Recognition of a DUF5519 family protein by a nanobody

A phenylalanine, set between a tryptophan and a glycine in a loop, is the most distinctive residue of this site on a DUF5519 family protein from Hyphomicrobiales. Beside the loop lie helical surfaces that mix aromatic side chains with glutamates.

The target sequence is: MKSESRFGRSITEEVRSWFGVTVTISRRGETLFMVNRREIGCLYGDSVALFRFDPALRTQLLLAGRVADHPLYPRGSGPAVRRMISETDARDVVRLIWVNYESAIAGFNRRAELAAMPVLAERMVAN

The starting nanobody (VHH) is: EVQLQASGGGLVQAGGSLRLSCAASGRTLSRDVVAWFRQAPGKEREFVTAIIWSVGLTSYTDSVKGRFTISRDNAKNTVYLEMNSLKPEDTAVYYCATGPGTASRRRFLNNERVYWGQGTQVTVSS

Computed backbone of the complex, before any changes:
Amino acid sequence: MKSESRFGRSITEEVRSWFGVTVTISRRGETLFMVNRREIGCLYGDSVALFRFDPALRTQLLLAGRVADHPLYPRGSGPAVRRMISETDARDVVRLIWVNYESAIAGFNRRAELAAMPVLAERMVAN
Amino acid sequence: EVQLQASGGGLVQAGGSLRLSCAASGRTLSRDVVAWFRQAPGKEREFVTAIIWSVGLTSYTDSVKGRFTISRDNAKNTVYLEMNSLKPEDTAVYYCATGPGTASRRRFLNNERVYWGQGTQVTVSS
Repeated sequence: MKSESRFGRSITEEVRSWFGVTVTISRRGETLFMVNRREIGCLYGDSVALFRFDPALRTQLLLAGRVADHPLYPRGSGPAVRRMISETDARDVVRLIWVNYESAIAGFNRRAELAAMPVLAERMVAN
Repeated sequence: EVQLQASGGGLVQAGGSLRLSCAASGRTLSRDVVAWFRQAPGKEREFVTAIIWSVGLTSYTDSVKGRFTISRDNAKNTVYLEMNSLKPEDTAVYYCATGPGTASRRRFLNNERVYWGQGTQVTVSS
């Protein structure tokens, strides 16, 4: 029990320190890491991490051996899985959550920039 | 580059309130995380609070939750820190800083893209 909770607790303490991140527990007891209602990673128990990545990134991570397909989903679909046996696995899980965190923040910034774009200013020259 | 001007510090009795300001010039903060850190004599600079400008999402260190509020004013390109129920333990030089919108507390301190304002002294007497 104590050794199995070690990875989950240490990951949660690190990820919770990132700006804007909140931690919630699902009905099934999964630890969900959220930023602005976007899930950036999930821990199932203390030994499995689950991720949703864009298809191109998912393929790259699979080829690099950093994640695997979920056994209950068709190949290339469903959440990507990382099992944690060692501290090296746990550190890489933190890095994988960070990838999704960076993607989420970049998306928020892009949407804010587009909403502020002066479309009418671009057309004033034509008149 | 960006320049940050922190102000609003002073001497206040325990239980009192202060409002700090951090005004930015040189560029807008629309892509930034803006944070307040503090440093007491003989201690390391520590995280207090941050706001992700684009979405207004905030983070607070545990010791200030419920007492401090960070906010932003787009028109003035300024971040505020409202400090209530001040304690002697809050005595420190308060620094505002700004950096990429993906910074963590740890990465914020070690990131060369982070710009730091001049500090403003807050002193809380018993």

All structures and outcomes described here are computed predictions, and none has been tested in the laboratory. Residues are numbered sequentially along each chain, not by an antibody scheme.

In the starting model, that phenylalanine, Phe19, meets side chains from the binder's framework and all three of its variable loops, CDR1 to CDR3. These loops also reach the target helix running through Trp98 and Asn109. Each step mutates the template, meaning the best design so far.

Step 1. Binder valine 33, which rests against target Phe19 from CDR1, is mutated to phenylalanine. The variant ranks far worse, and the template stands. No reliable pose emerges, so the new contacts are unknown, but a ring in place of the small valine probably takes up room that Phe19 needs.

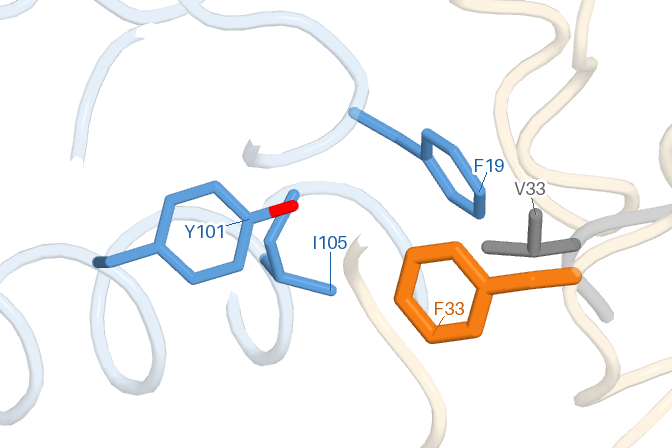
Valine 33 to phenylalanine, with the old side chain in gray, the new one in orange, and target Phe19, Tyr101 and Ile105 in blue. Dashes in these pictures mark polar contacts in a single prediction; the text follows the consensus of the predictions, so the two can differ.

Step 2. Two binder mutations come together: isoleucine 52 to leucine in CDR2 and arginine 107 to tyrosine in CDR3. The isoleucine touches target Phe19, and the arginine lies against target Trp98. The pair is predicted to impair binding and is dropped. The complex cannot be modelled with confidence, and either altered branching beside Phe19 or a rigid ring beside Trp98 could be responsible.

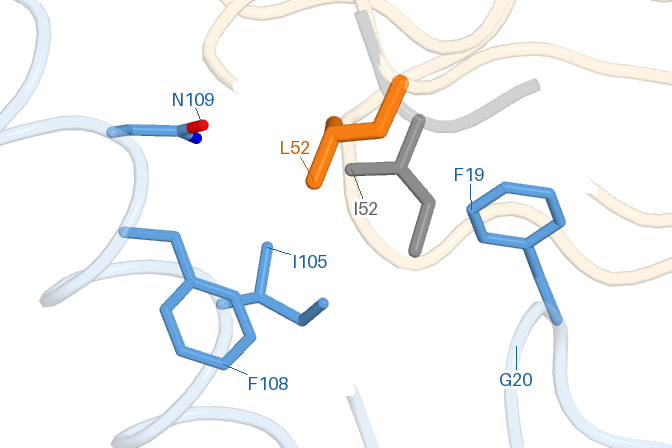
Isoleucine 52 to leucine, with target Phe19, Gly20, Ile105, Phe108 and Asn109.

Step 3. Glycine 101 in CDR3, which only grazes target Tyr101, Ile105 and Asn109, is mutated to arginine. This design is predicted to bind more tightly and becomes the template. The arginine lies along Tyr101 and Ile105 and forms a salt bridge with target Glu102. The pose shifts: among other changes, binder Arg105 gains a backbone hydrogen bond with target Ser17, while binder Arg31 loses its salt bridge to target Glu113. The gain plausibly comes from covering helix surface that glycine leaves bare, though the rearrangement may contribute.

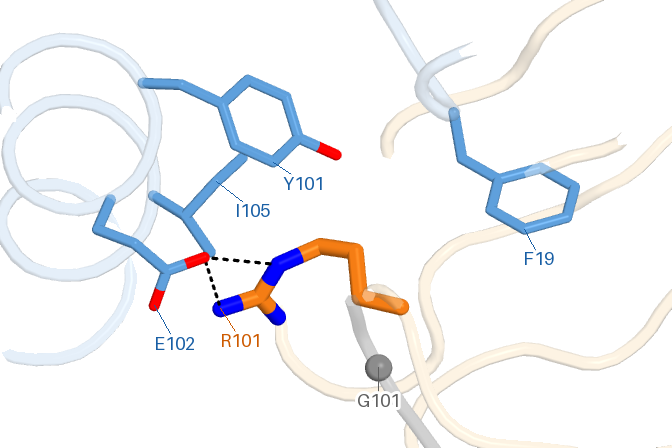
Glycine 101 to arginine, with the old binder laid onto the new pose, beside target Phe19, Tyr101, Glu102 and Ile105.

Step 4. Binder valine 33, still in contact with target Phe19, is mutated to threonine. The result is a predicted gain, and the mutation is carried forward. Threonine has nearly the shape of valine and keeps the contact. Elsewhere, binder Thr102 settles against target Tyr101, Glu102 and Ile105, while binder Arg101 gives up its salt bridge and its contact with Tyr101. The new hydroxyl has no evident target partner, so the benefit may be indirect.

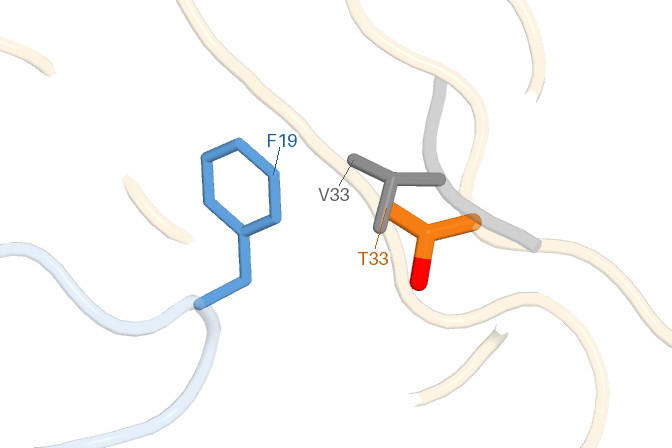
Valine 33 to threonine, beside target Phe19.

Step 5. Serine 104 in CDR3, which sits against target Trp18, is mutated to lysine. A large predicted loss follows, and serine stays. The model offers no trustworthy pose; a long, charged side chain may simply not fit so close to the target loop.

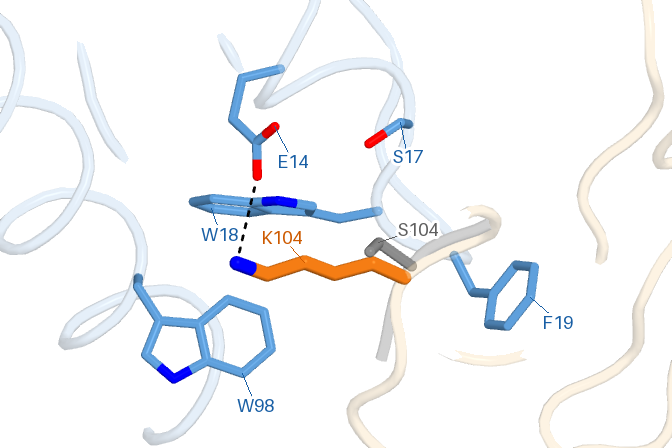
Serine 104 to lysine, with target Glu14, Ser17, Trp18, Phe19 and Trp98.

Step 6. The same serine 104, next to target Trp18, is mutated to threonine. The variant is predicted to bind far more weakly than the template and is set aside. Threonine still touches Trp18, but the binder's adjacent Ala103 loses its packing against target Phe19 and its backbone hydrogen bonds to Phe19 and target Tyr101. One added methyl group seems enough to dislodge this stretch of CDR3, suggesting a tight space that would also exclude lysine.

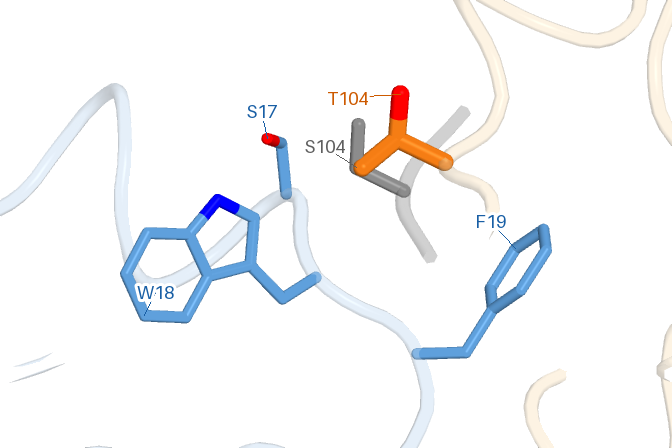
Serine 104 to threonine, with target Ser17, Trp18 and Phe19.

Step 7. CDR3 receives two mutations, arginine 101 to lysine and arginine 105 to aspartate. The first arginine now touches target Ile105 and Asn109; the second lies against target Ser17 and Phe19 and shares a backbone hydrogen bond with Ser17. The pair ranks far worse and is not kept. No dependable pose is found. A negative charge may be unwelcome near the target's glutamates, but the two mutations cannot be judged separately.

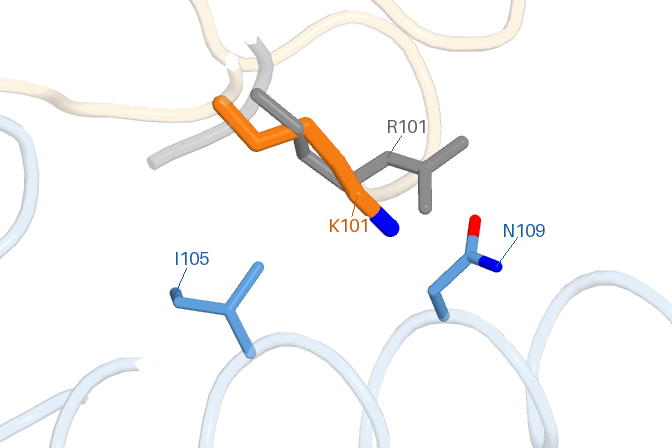
Arginine 101 to lysine, with the variant laid onto the earlier design's pose, beside target Ile105 and Asn109.

Step 8. Alanine 103 in CDR3 is mutated to glutamine. The alanine nestles against target Phe19, and its backbone forms hydrogen bonds with the Phe19 backbone and with target Tyr101. The mutation is predicted to impair binding, leaving the template unchanged. Glutamine preserves the interactions with Phe19 but loses the bond to Tyr101, perhaps because its bulk nudges the main chain. A new salt bridge from binder Arg107 to target Glu14 apparently does not compensate.

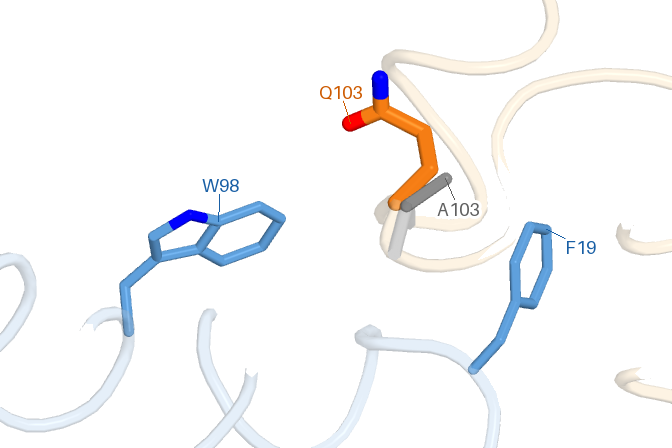
Alanine 103 to glutamine, with target Phe19 and Trp98.

Step 9. The binder's phenylalanine 108, a CDR3 residue whose ring meets target Phe19, is mutated to isoleucine. The predicted loss is large, and phenylalanine is retained. The pose is too uncertain to read, but a shorter, branched side chain probably cannot replace the contact between two rings.

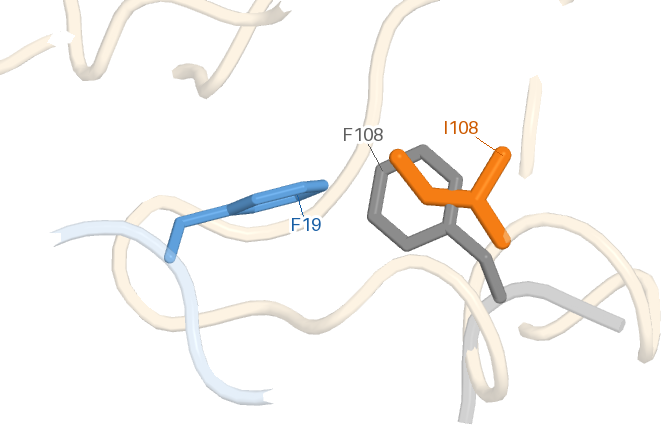
Binder phenylalanine 108 to isoleucine, beside target Phe19.

Step 10. Binder arginine 105, which lies across target Ser17 and Phe19, is mutated to tyrosine. The design ranks worse and is discarded. Tyrosine keeps that packing and the backbone hydrogen bond with Ser17, and contacts even appear elsewhere, including a hydrogen bond from binder Arg106 to the backbone of target Glu13. The contacts do not explain the result, though the loss of positive charge may matter.

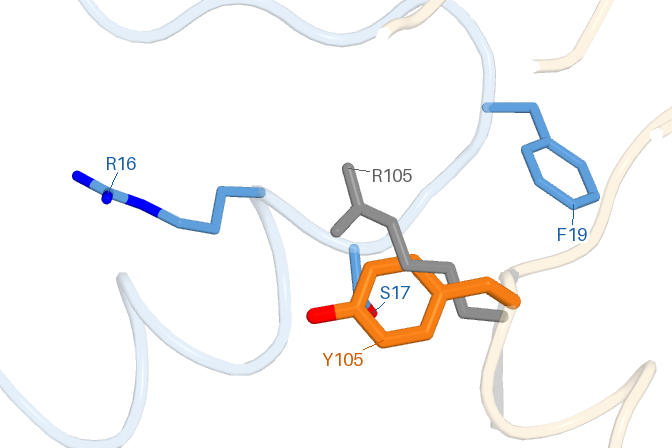
Arginine 105 to tyrosine, with target Arg16, Ser17 and Phe19.

Step 11. Binder phenylalanine 108, an aromatic partner of target Phe19, is mutated to methionine. This variant is predicted to bind more weakly, so the template holds. Methionine still reaches Phe19. Its flexibility may explain why it costs less than isoleucine, while neither offers the flat face of a ring.

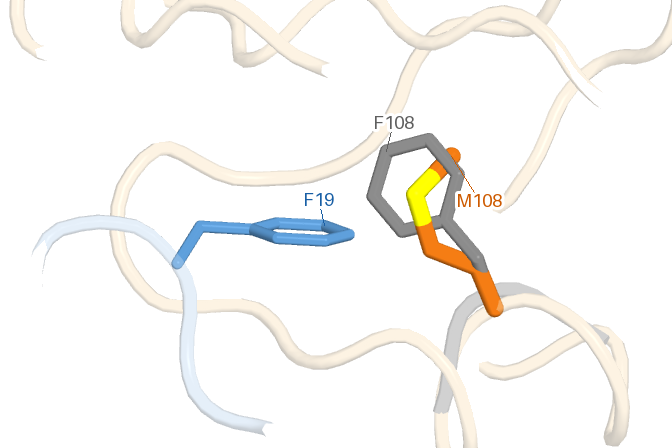
Binder phenylalanine 108 to methionine, beside target Phe19.

Step 12. Binder alanine 103, with its backbone bonded to target Phe19 and Tyr101, is mutated to leucine. The variant ranks far worse, and alanine remains. As with glutamine, the Phe19 interactions survive and the bond to Tyr101 disappears. Binder Val55 and Arg107 also lose touch with target Asn109 and Trp98, respectively, although other contacts form. Since a polar and a nonpolar replacement both fare worse, size is the likely difficulty.

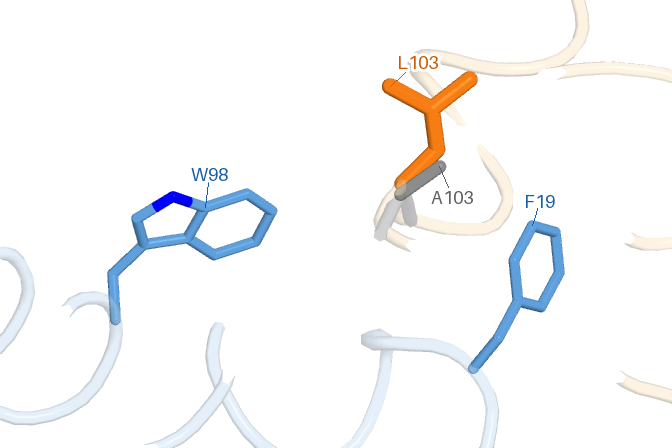
Alanine 103 to leucine, with target Phe19 and Trp98.

Step 13. Leucine 57 to isoleucine in CDR2 is combined with arginine 107 to methionine in CDR3. The leucine touches target Asn36, and the arginine target Trp98. Together the mutations are predicted to improve binding, and both enter the template. Isoleucine contacts target Gly20 and Phe108 as well as Asn36, whereas methionine only brushes Trp98. Broader packing at position 57 is a plausible cause, but neither mutation is tested alone.

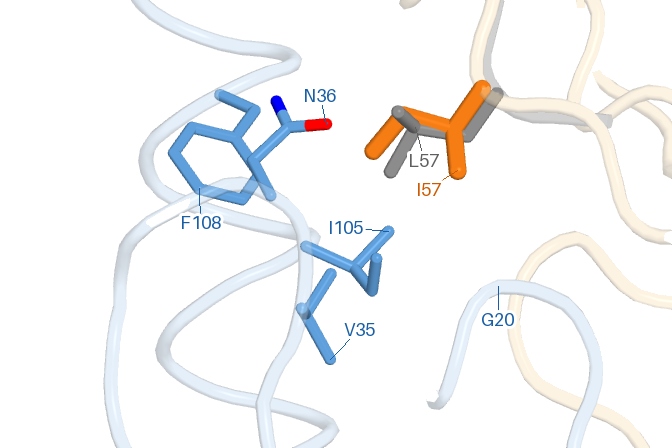
Leucine 57 to isoleucine, with target Gly20, Val35, Asn36, Ile105 and Phe108.

Step 14. Arginine 106 in CDR3, which forms a salt bridge with target Glu14, is mutated to glycine. Predicted binding is far weaker, and the arginine stays. Glycine makes no lasting contact with the target, and the pose shifts. In CDR2, Ser54 loses its hydrogen bond to target Asn109, and Val55 parts from target Phe108 and Asn109. The salt bridge may help orient the whole binder, although glycine could also loosen CDR3.

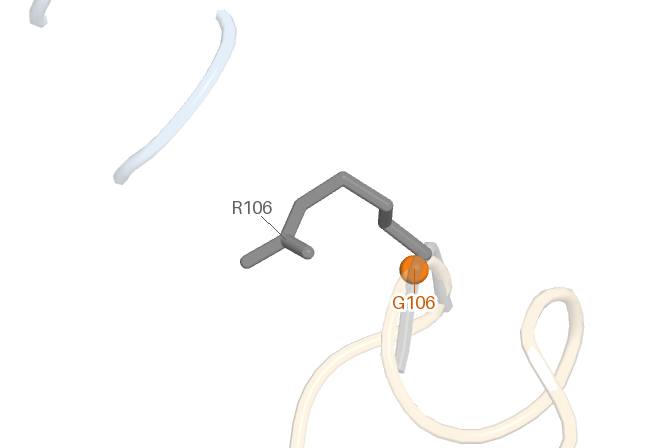
Arginine 106 to glycine, with the old binder laid onto the new pose and no target residue near enough to be drawn.

Step 15. Valine 55 in CDR2, which leans on target Phe108 and Asn109, is mutated to alanine. The outcome is a predicted loss, and the mutation is not adopted. Alanine reaches Phe108 but no longer Asn109, which suggests that valine's extra carbons usefully cover this part of the helix.

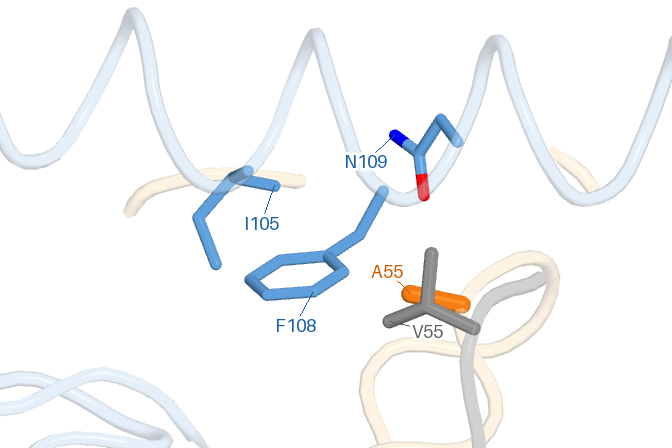
Valine 55 to alanine, with target Ile105, Phe108 and Asn109.

Step 16. Alanine 35 in CDR1, scarcely in contact with target Phe19, is mutated to methionine. The design ranks far worse, and the template is unchanged. Methionine does press against Phe19, while binder Ile57 loses contact with target Asn36. The longer side chain may overfill a pocket that already fits the ring.

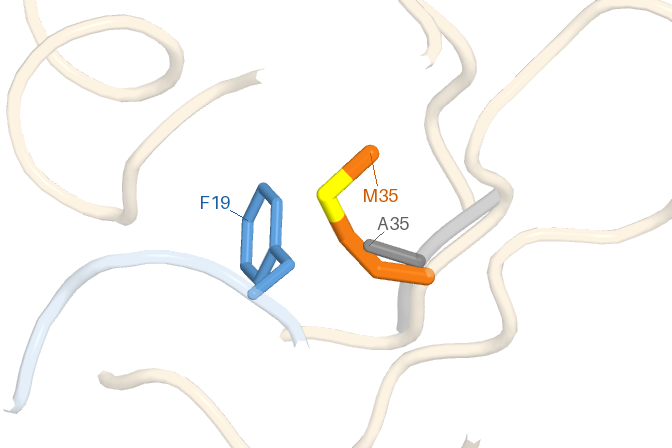
Alanine 35 to methionine, beside target Phe19.

The best design is the one from step 13, carrying valine 33 to threonine, leucine 57 to isoleucine, glycine 101 to arginine and arginine 107 to methionine. It ranks far better than the starting nanobody, and its interface is predicted with confidence.

Its sequence is: EVQLQASGGGLVQAGGSLRLSCAASGRTLSRDTVAWFRQAPGKEREFVTAIIWSVGITSYTDSVKGRFTISRDNAKNTVYLEMNSLKPEDTAVYYCATGPRTASRRMFLNNERVYWGQGTQVTVSS

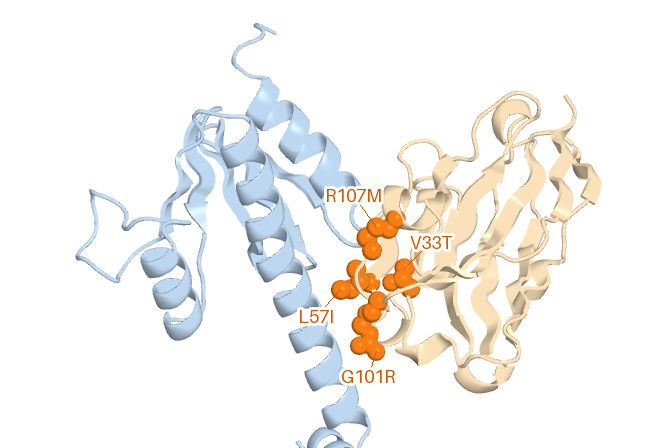
The whole final complex, with the target in pale blue, the binder in pale orange, and the side chains that differ from the start as orange spheres.

The predictions favor a binder that encloses target Phe19 without crowding it. Binder Thr33, Phe47, Ala50, Ile52 and Phe108 line this pocket. Positions 33 and 35 are best kept small, while position 108 prefers its aromatic ring to either aliphatic replacement tried.

Along the target loop, the models favor a close approach by CDR3, with backbone hydrogen bonds to target Ser17, Phe19 and Tyr101. This appears to call for small residues, alanine and serine, at binder positions 103 and 104. Arginine is preferred at the next two positions, with Arg106 pairing with target Glu14.

Against the target helix, the favored design offers broad side-chain coverage: Arg101 and Thr102 from CDR3, and Val55 and Ile57 from CDR2, where Ser54 adds a hydrogen bond to target Asn109. The changes to avoid, on these predictions, are added bulk at binder positions 33, 35, 103 and 104, a shorter side chain at 55, and removal of the ring at 108 or the arginines at 105 and 106.